The target was 2,3-bisphosphoglycerate-dependent phosphoglycerate mutase, a glycolytic enzyme, from Alphaproteobacteria. Its binding site was formed mainly by loops and helices bearing basic, acidic and nonpolar side chains.

Target sequence: MRRLLLLRHAKSEHPAGTADHDRPLNPRGQEAAPRMGAYLAEAGLRPDYVLVSSARRTLETWEGARGPLGGNPGETAHALYEAMAPQILDVIQGAPDNAGTLLVVGHNPGLQDFAVEIVGHGKKADRKRLATQFPTAALAVIDFEAESWSGIAWGTGTLERFVKPKDLDPDADLD

The starting design was a minibinder of 66 residues: HYSLSPEQMAKLMEYLPIYIEYNASHRGQGTGLLDPNDPEVQRKLREFLSLKDLYQEILGDIFFDR

In silico complex, binder last:
């Protein structure tokens, strides 16, 4: 079994004159990233390998999350920036085969499109939630009966869970 | 609070069909009219992806983020 974790970057800022690649997290995103890292650690969802888009907001999301998970800085993969679903699959298929749990930190719409296309099984309600919205800092956990990352294919994933930041915060009022 | 400019919204709407066609094409379901190796197609797709990611974030602030 192989486990894929898909994490969308946390909430970001859009300062005047800043290129899209360089947009940082906003204060809400800075709070959400460590919350998602703590959840991953507590739930036993610890990645053996981490691929992070080169965008500042995705790098800052992982930087905020990684402490409880052993502090692994991950591999920066520029190919994940502005990636569409087939490009995300290509990157994942190149992951080390000795990684049992792979984390990808990326962007919409490609991340959500990829997740919807790669999942063929799972609770109907979770699959519907995933297809409806993949908000910032949300997490999809997808399991495969594959012998290698190069062997994963469209429609072969089982959606084990889909977690939004609001699902973790009893005070779901983020403003 | 940030919102997309009228120009950014116009580009998002203009480039959306290119993105839809690209996604259909990699599943073998496209019209065949899109050349994915055309530099202009690639440019439009990259601009769409950035604008869409930002737009979805803005919509989350308005409708989903409480």
């Amino acid at each position: 079994m192989r486990r894929l974790l898909l994490l969308r970057h946390a909430k970001s800022e859009h300062p005047a004159g800043t290129a899209d690649h360089d947009r940082p997290l906003n204060p809400r995103g800075q709070e959400a990233a460590p919350r998602m890292g703590a959840y991953l650690a507590e739930a036993g969802l610890r990645p053996d390998y981490v691929l992070v888009s080169s965008a500042r907001r995705t790098l800052e999301t992982w930087e905020g999350a990684r402490g409880p998970l052993g502090g692994n800085p991950g591999e920066t993969a520029h190919a994940l920036y502005e990636a569409m679903a087939p490009q995300i699959l290509d990157v994942i298929q190149g992951a080390p085969d000795n990684a049992g749990t792979l984390l990808v930190v990326g962007h919409n719409p490609g991340l959500q499109d990829f997740a919807v296309e790669i999942v063929g099984h799972g609770k109907k309600a979770d699959r519907k939630r995933l297809a409806t919205q993949f908000p910032t800092a949300a997490l999809a956990v997808i399991d495969f009966e594959a012998e290698s990352w190069s062997g994963i294919a469209w429609g072969t994933g089982t959606l084990e869970r889909f977690v939004k930041p609001k699902d973790l915060d009893p005070d779901a009022d983020l403003d | 609070h940030y919102s997309l400019s009228p120009e950014q919204m116009a580009k998002l709407m203009e480039y959306l069909p290119i993105y839809i066609e690209y996604n259909a094409s990699h599943r073998g379901q496209g019209t065949g009219l899109l050349d994915p190796n055309d530099p202009e197609v690639q440019r439009k797709l990259r601009e769409f992806l950035s604008l869409k990611d930002l737009y979805q974030e803005i919509l989350g602030d308005i409708f989903f983020d409480r």

All structures and changes in binding were computed, not measured in the laboratory. The binder's first helix lay against target M84, P86, D113 and E117, while its second ran past target E82 toward R8, K11, R23 and R28. Each variant was made from, and compared with, the best design so far, called the reference.

Our calculations indicated that the binder replacements I58Q and D65V strongly disfavored complex formation. Binder I58 had made no lasting contact, whereas D65 had formed a salt bridge with target R28, which valine cannot do. The variant could not be placed reliably on the target. Loss of the charge pair was a plausible cause, although a cost from I58Q could not be excluded.

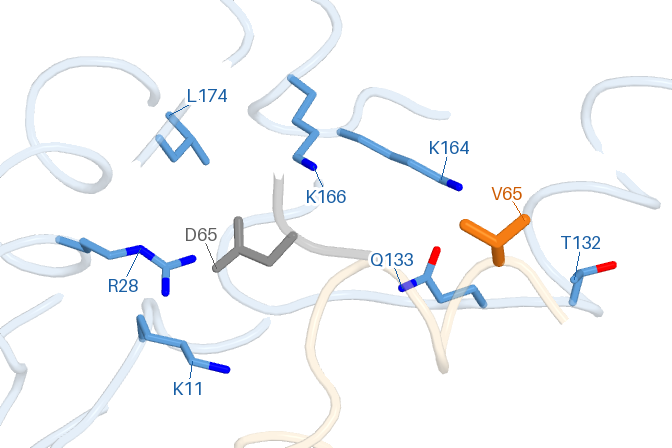
D65V near target R28 and K11, with the old side chain in gray, the new one in orange and target residues in blue. Here and below, any dashes link polar atoms that lie close in one sampled model; the discussion ignores those that don't recur across predictions.

When F64Y and D65T were introduced, the predicted complex was much weaker. Binder F64 had rested against target Q133, and tyrosine added a hydroxyl to its ring, while threonine removed the charge that had paired with target R28. No dependable binding geometry emerged. The loss of D65 was common to this variant and the previous one, which suggested, without proving, that the acid mattered.

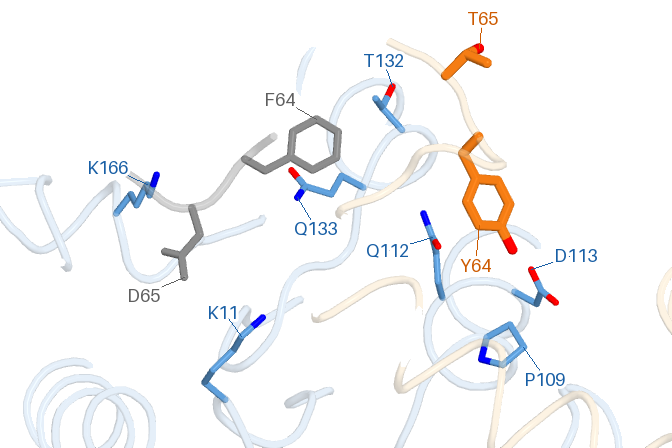
F64Y and D65T with target T132, Q133 and K166.

Predicted binding after Y22V was stronger, and this variant became the reference. The binder's tyrosine had lain against target M84 and P86, whereas the smaller valine touched only M84. Elsewhere, binder N23 met target M84, binder R46 met target E82, and binder S50 gained a hydrogen bond to target D20. Removing the bulky ring may have let both helices settle more closely against the site.

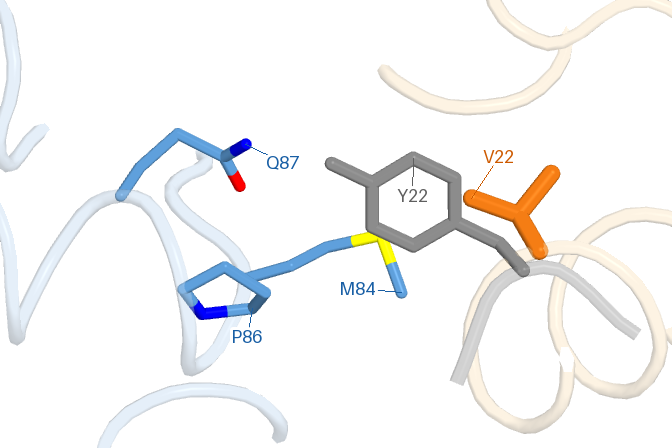
Y22V beside target M84, P86 and Q87.

Together, Y2R and R46Q made computed binding far weaker. Binder Y2 had leaned on target H14, but arginine found no stable partner, and glutamine at binder position 46 only grazed target E82. The binder also shifted, so that its S50 lost the hydrogen bond to target D20 and its D53 parted from target H107. The loss of either an aromatic contact or a positive charge near an acid could have unsettled the wider interface.

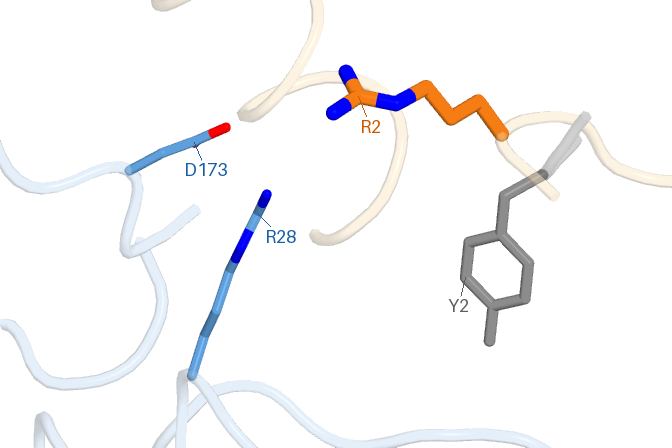
Y2R, shown with target R28 and D173.

Modelled binding with S50Y and Q56L was severely impaired. Binder S50 had hydrogen-bonded to target D20 and E82, and binder Q56 to target N108. The variant's position was too uncertain for new contacts to be assigned. Tyrosine may have been too large for the space that serine occupied, and a leucine side chain cannot form hydrogen bonds.

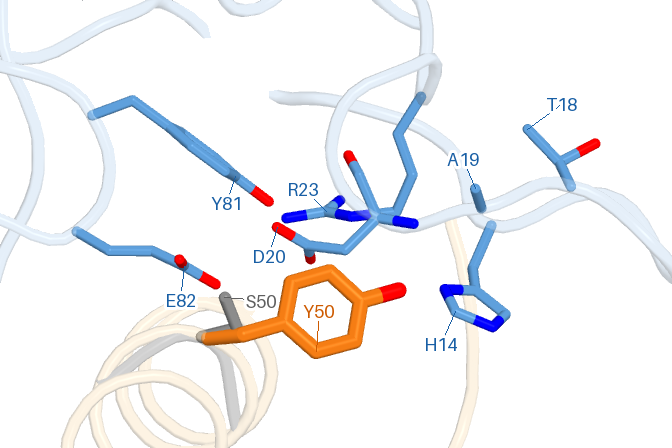
S50Y among target D20, Y81 and E82.

R27L and S50T within the binding region were predicted to disfavor binding. At binder position 27, a salt bridge with target E117 gave way to packing against E117 and W154. Binder T50 kept the hydrogen bond to target E82 but merely touched D20. Binder R46 and D53 also lost contact with target E82 and H107, respectively. The missing polar interactions probably outweighed the new packing, though the two replacements were not tested separately.

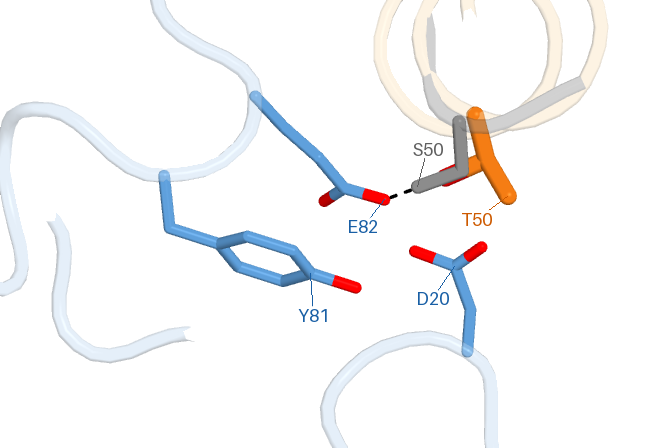
S50T with target D20, Y81 and E82.

Our calculations indicated that H26R was roughly neutral toward complex formation, so the reference was retained. Arginine lay against target P86 as histidine had, and its charge found no partner. Binder E57 lost its salt bridge with target R23, with little apparent net effect.

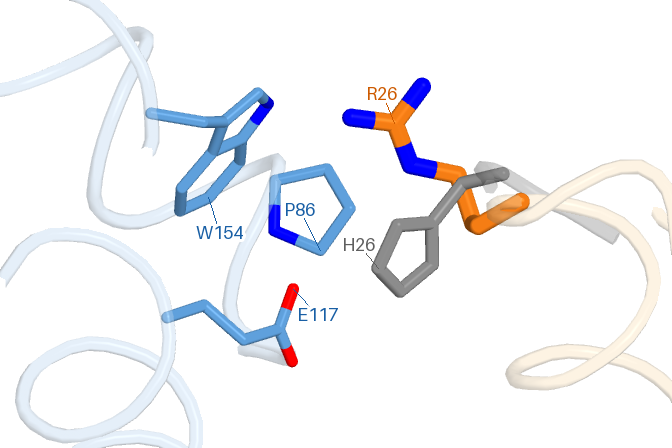
H26R near target P86, E117 and W154.

When N23K and F64N were introduced, the modelled complex was tighter, and both joined Y22V in the reference. Binder K23 preserved the contact with target M84 and added a salt bridge with D113. Lysine seemed suited to this spot, offering a hydrocarbon stem to the methionine and a charged tip to the acid. Binder N64 only brushed target Q133 and K166, where phenylalanine had rested on Q133, and the backbone of binder E57 gained a hydrogen bond to target K11. The new salt bridge was an attractive explanation, but the gain belonged to the pair.

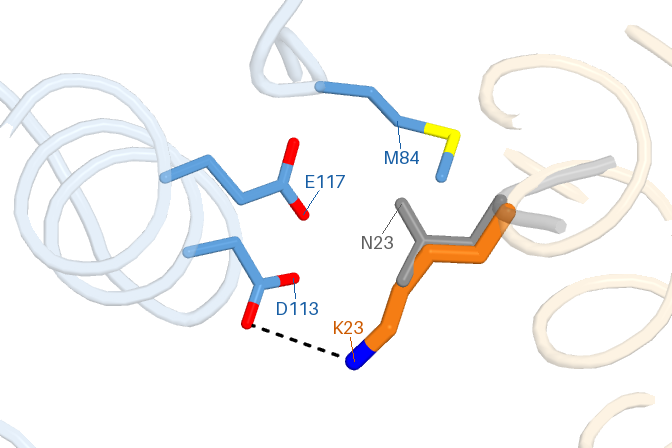
N23K beside target M84, D113 and E117.

Predicted binding after E57L was far weaker. Binder E57 had formed a salt bridge with target R23, hydrogen-bonded to the side chain and backbone of target S12, and lain against K11 and T136. With leucine, no well-defined complex was obtained. Because this replacement was made alone, it gave direct evidence for the importance of the position, where a carboxylate probably satisfied polar groups that a hydrocarbon could not.

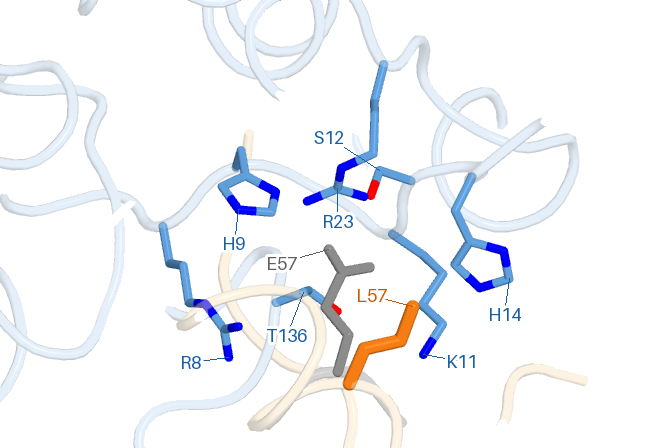
E57L among target K11, S12, R23 and T136.

H26R and L49A together made computed binding stronger, and both were carried into the reference. Binder R26 kept the contact with target P86 and now formed a salt bridge with E117, which binder R27 gave up. Binder L49 had touched target E82, M84 and P109, whereas alanine reached only E82. Binder positions 22, 23 and 26 lost contact with target M84, while binder Y19 gained packing against target D113. Since H26R alone had been neutral in an earlier reference, the smaller residue at 49 or the intervening replacements may have helped arginine reach the acid. A neutral replacement can thus be worth revisiting in a new setting.

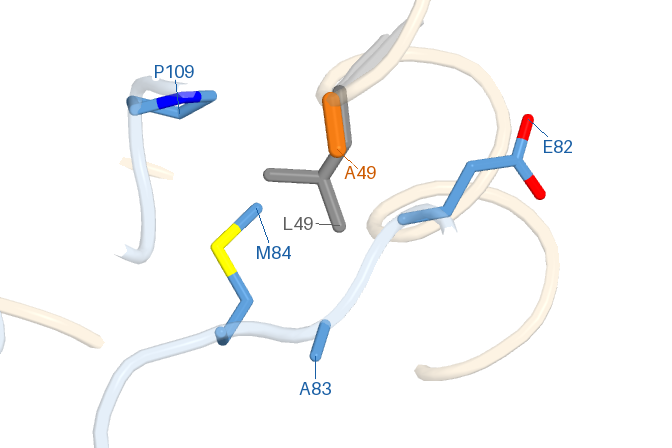
L49A with target E82, M84 and P109.

Modelled binding with R26K was greatly impaired. Binder R26 had contacted both target P86 and E117, but the lysine variant had no reliable placement despite retaining the charge. Arginine's longer reach and flat, hydrogen-bonding guanidinium group may have been needed to engage the proline and the acid at once.

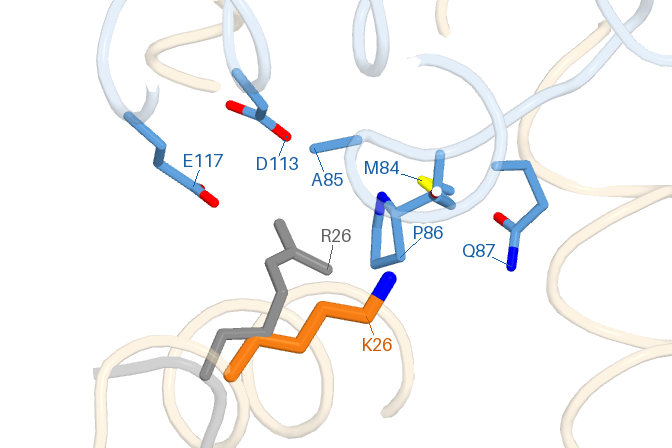
R26K near target P86, D113 and E117.

Y2H and K23A were predicted to disfavor binding strongly. Binder Y2 had rested on target E13 and H14, and binder K23 had paired with target D113. Histidine offered a smaller ring, and alanine could not supply the salt bridge. Either change might have been responsible, and the variant's geometry was too uncertain to distinguish them.

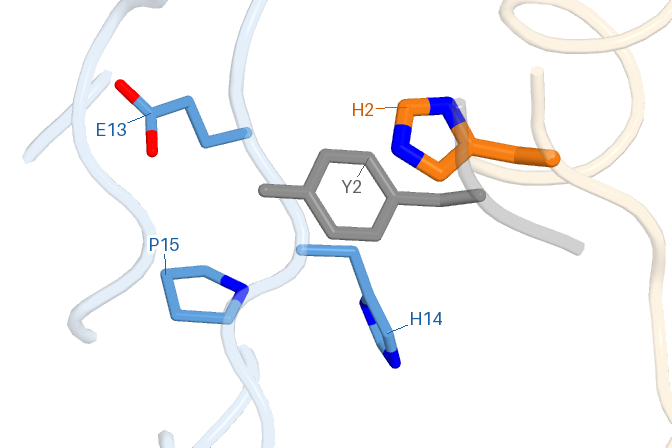
Y2H beside target E13, H14 and P15.

Our calculations indicated that R26Q and A49R heavily disfavored complex formation. Glutamine removed the charge that had paired with target E117, while arginine put a long side chain where alanine had touched target E82. No trustworthy arrangement was found. Although a positive charge near that acid might seem attractive, any benefit was apparently outweighed by crowding or by the loss of binder R26.

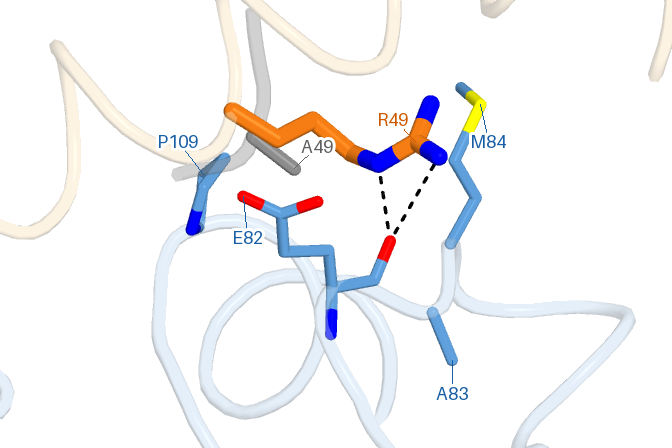
A49R with target E82, A83, M84 and P109.

When Y19E and R26L were introduced, the predicted complex was much weaker. Binder Y19 had nestled against target M84, P109 and D113 and hydrogen-bonded to the last of these. Glutamate instead brought a negative charge close to that acid. Binder L26 scarcely reached target P86 and could not pair with E117. Binder R27 recovered its salt bridge with target E117, but this seemingly did not offset the repulsion and lost packing.

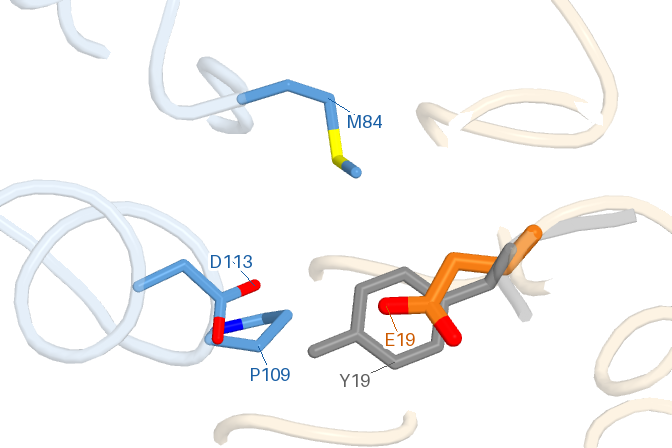
Y19E among target M84, P109 and D113.

Computed binding after D53E and D61V was far weaker. Binder D53 had formed salt bridges with target R8 and R57 and hydrogen bonds with H9, H107 and the backbone of N108. Binder D61 had paired with target K11 and R28. The variant could not be positioned with any certainty. Glutamate's extra methylene may have spoiled a closely fitted network, but the charge lost to valine could also have explained the result.

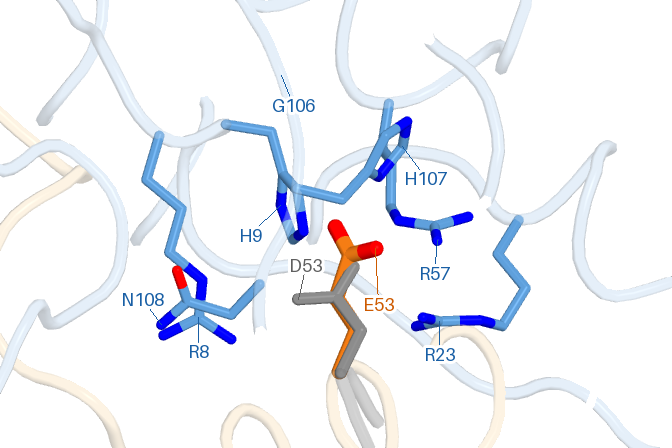
D53E among target R8, H9, R57, H107 and N108.

Y2E and S50D made predicted binding much weaker. Glutamate removed the binder's ring from target E13 and H14, while aspartate replaced a serine that had touched target D20 and hydrogen-bonded to E82. The new contacts could not be established, but repulsion from these acidic target residues was a reasonable inference at both positions.

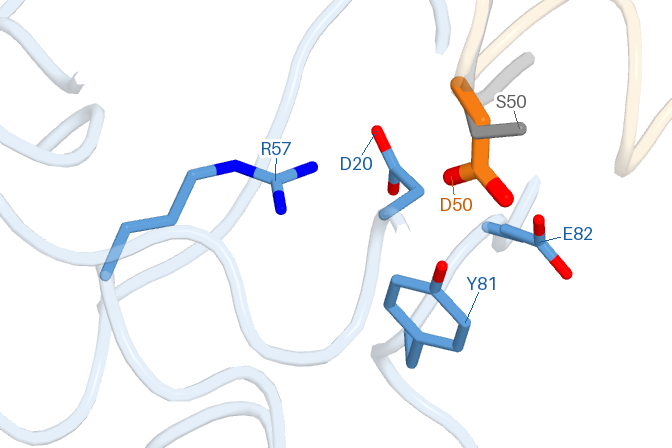
S50D near target D20, R57, Y81 and E82.

The best design therefore carried Y22V, N23K, H26R, L49A and F64N. It was predicted to bind far better than the starting design, and its interface was modelled with confidence.

Final sequence: HYSLSPEQMAKLMEYLPIYIEVKASRRGQGTGLLDPNDPEVQRKLREFASLKDLYQEILGDIFNDR

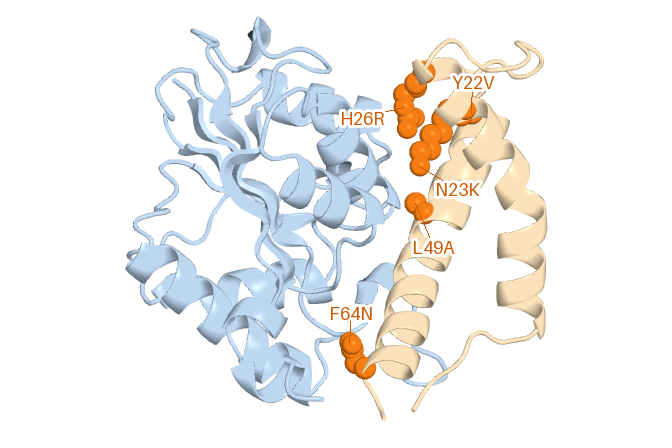
The whole final complex, with the target in pale blue, the binder in pale orange and the side chains that differ from the start as orange spheres.

Overall, the predictions favored a binder that presented acids to the target's basic region and bases to its acidic patch. On the binder's second helix, D53 engaged target R8 and R57, E57 engaged target S12 and R23, and D61 engaged target K11 and R28. On its first helix, K23 paired with target D113 and R26 with target E117. The evidence was most direct for glutamate at 57 and for arginine, rather than lysine, at 26, because those replacements were isolated.

Around these charges, the predictions favored tyrosine at binder positions 2 and 19, against target H14 and the M84 and P109 surface, respectively. They also favored compact side chains, with valine at 22, alanine at 49 and a hydrogen-bonding serine at 50. The changes to avoid, inferred mostly from paired replacements, were acids at binder positions 2, 19 or 50, added bulk at 49 or 50, a longer acid at 53, and loss of charge at 23, 26, 57, 61 or 65.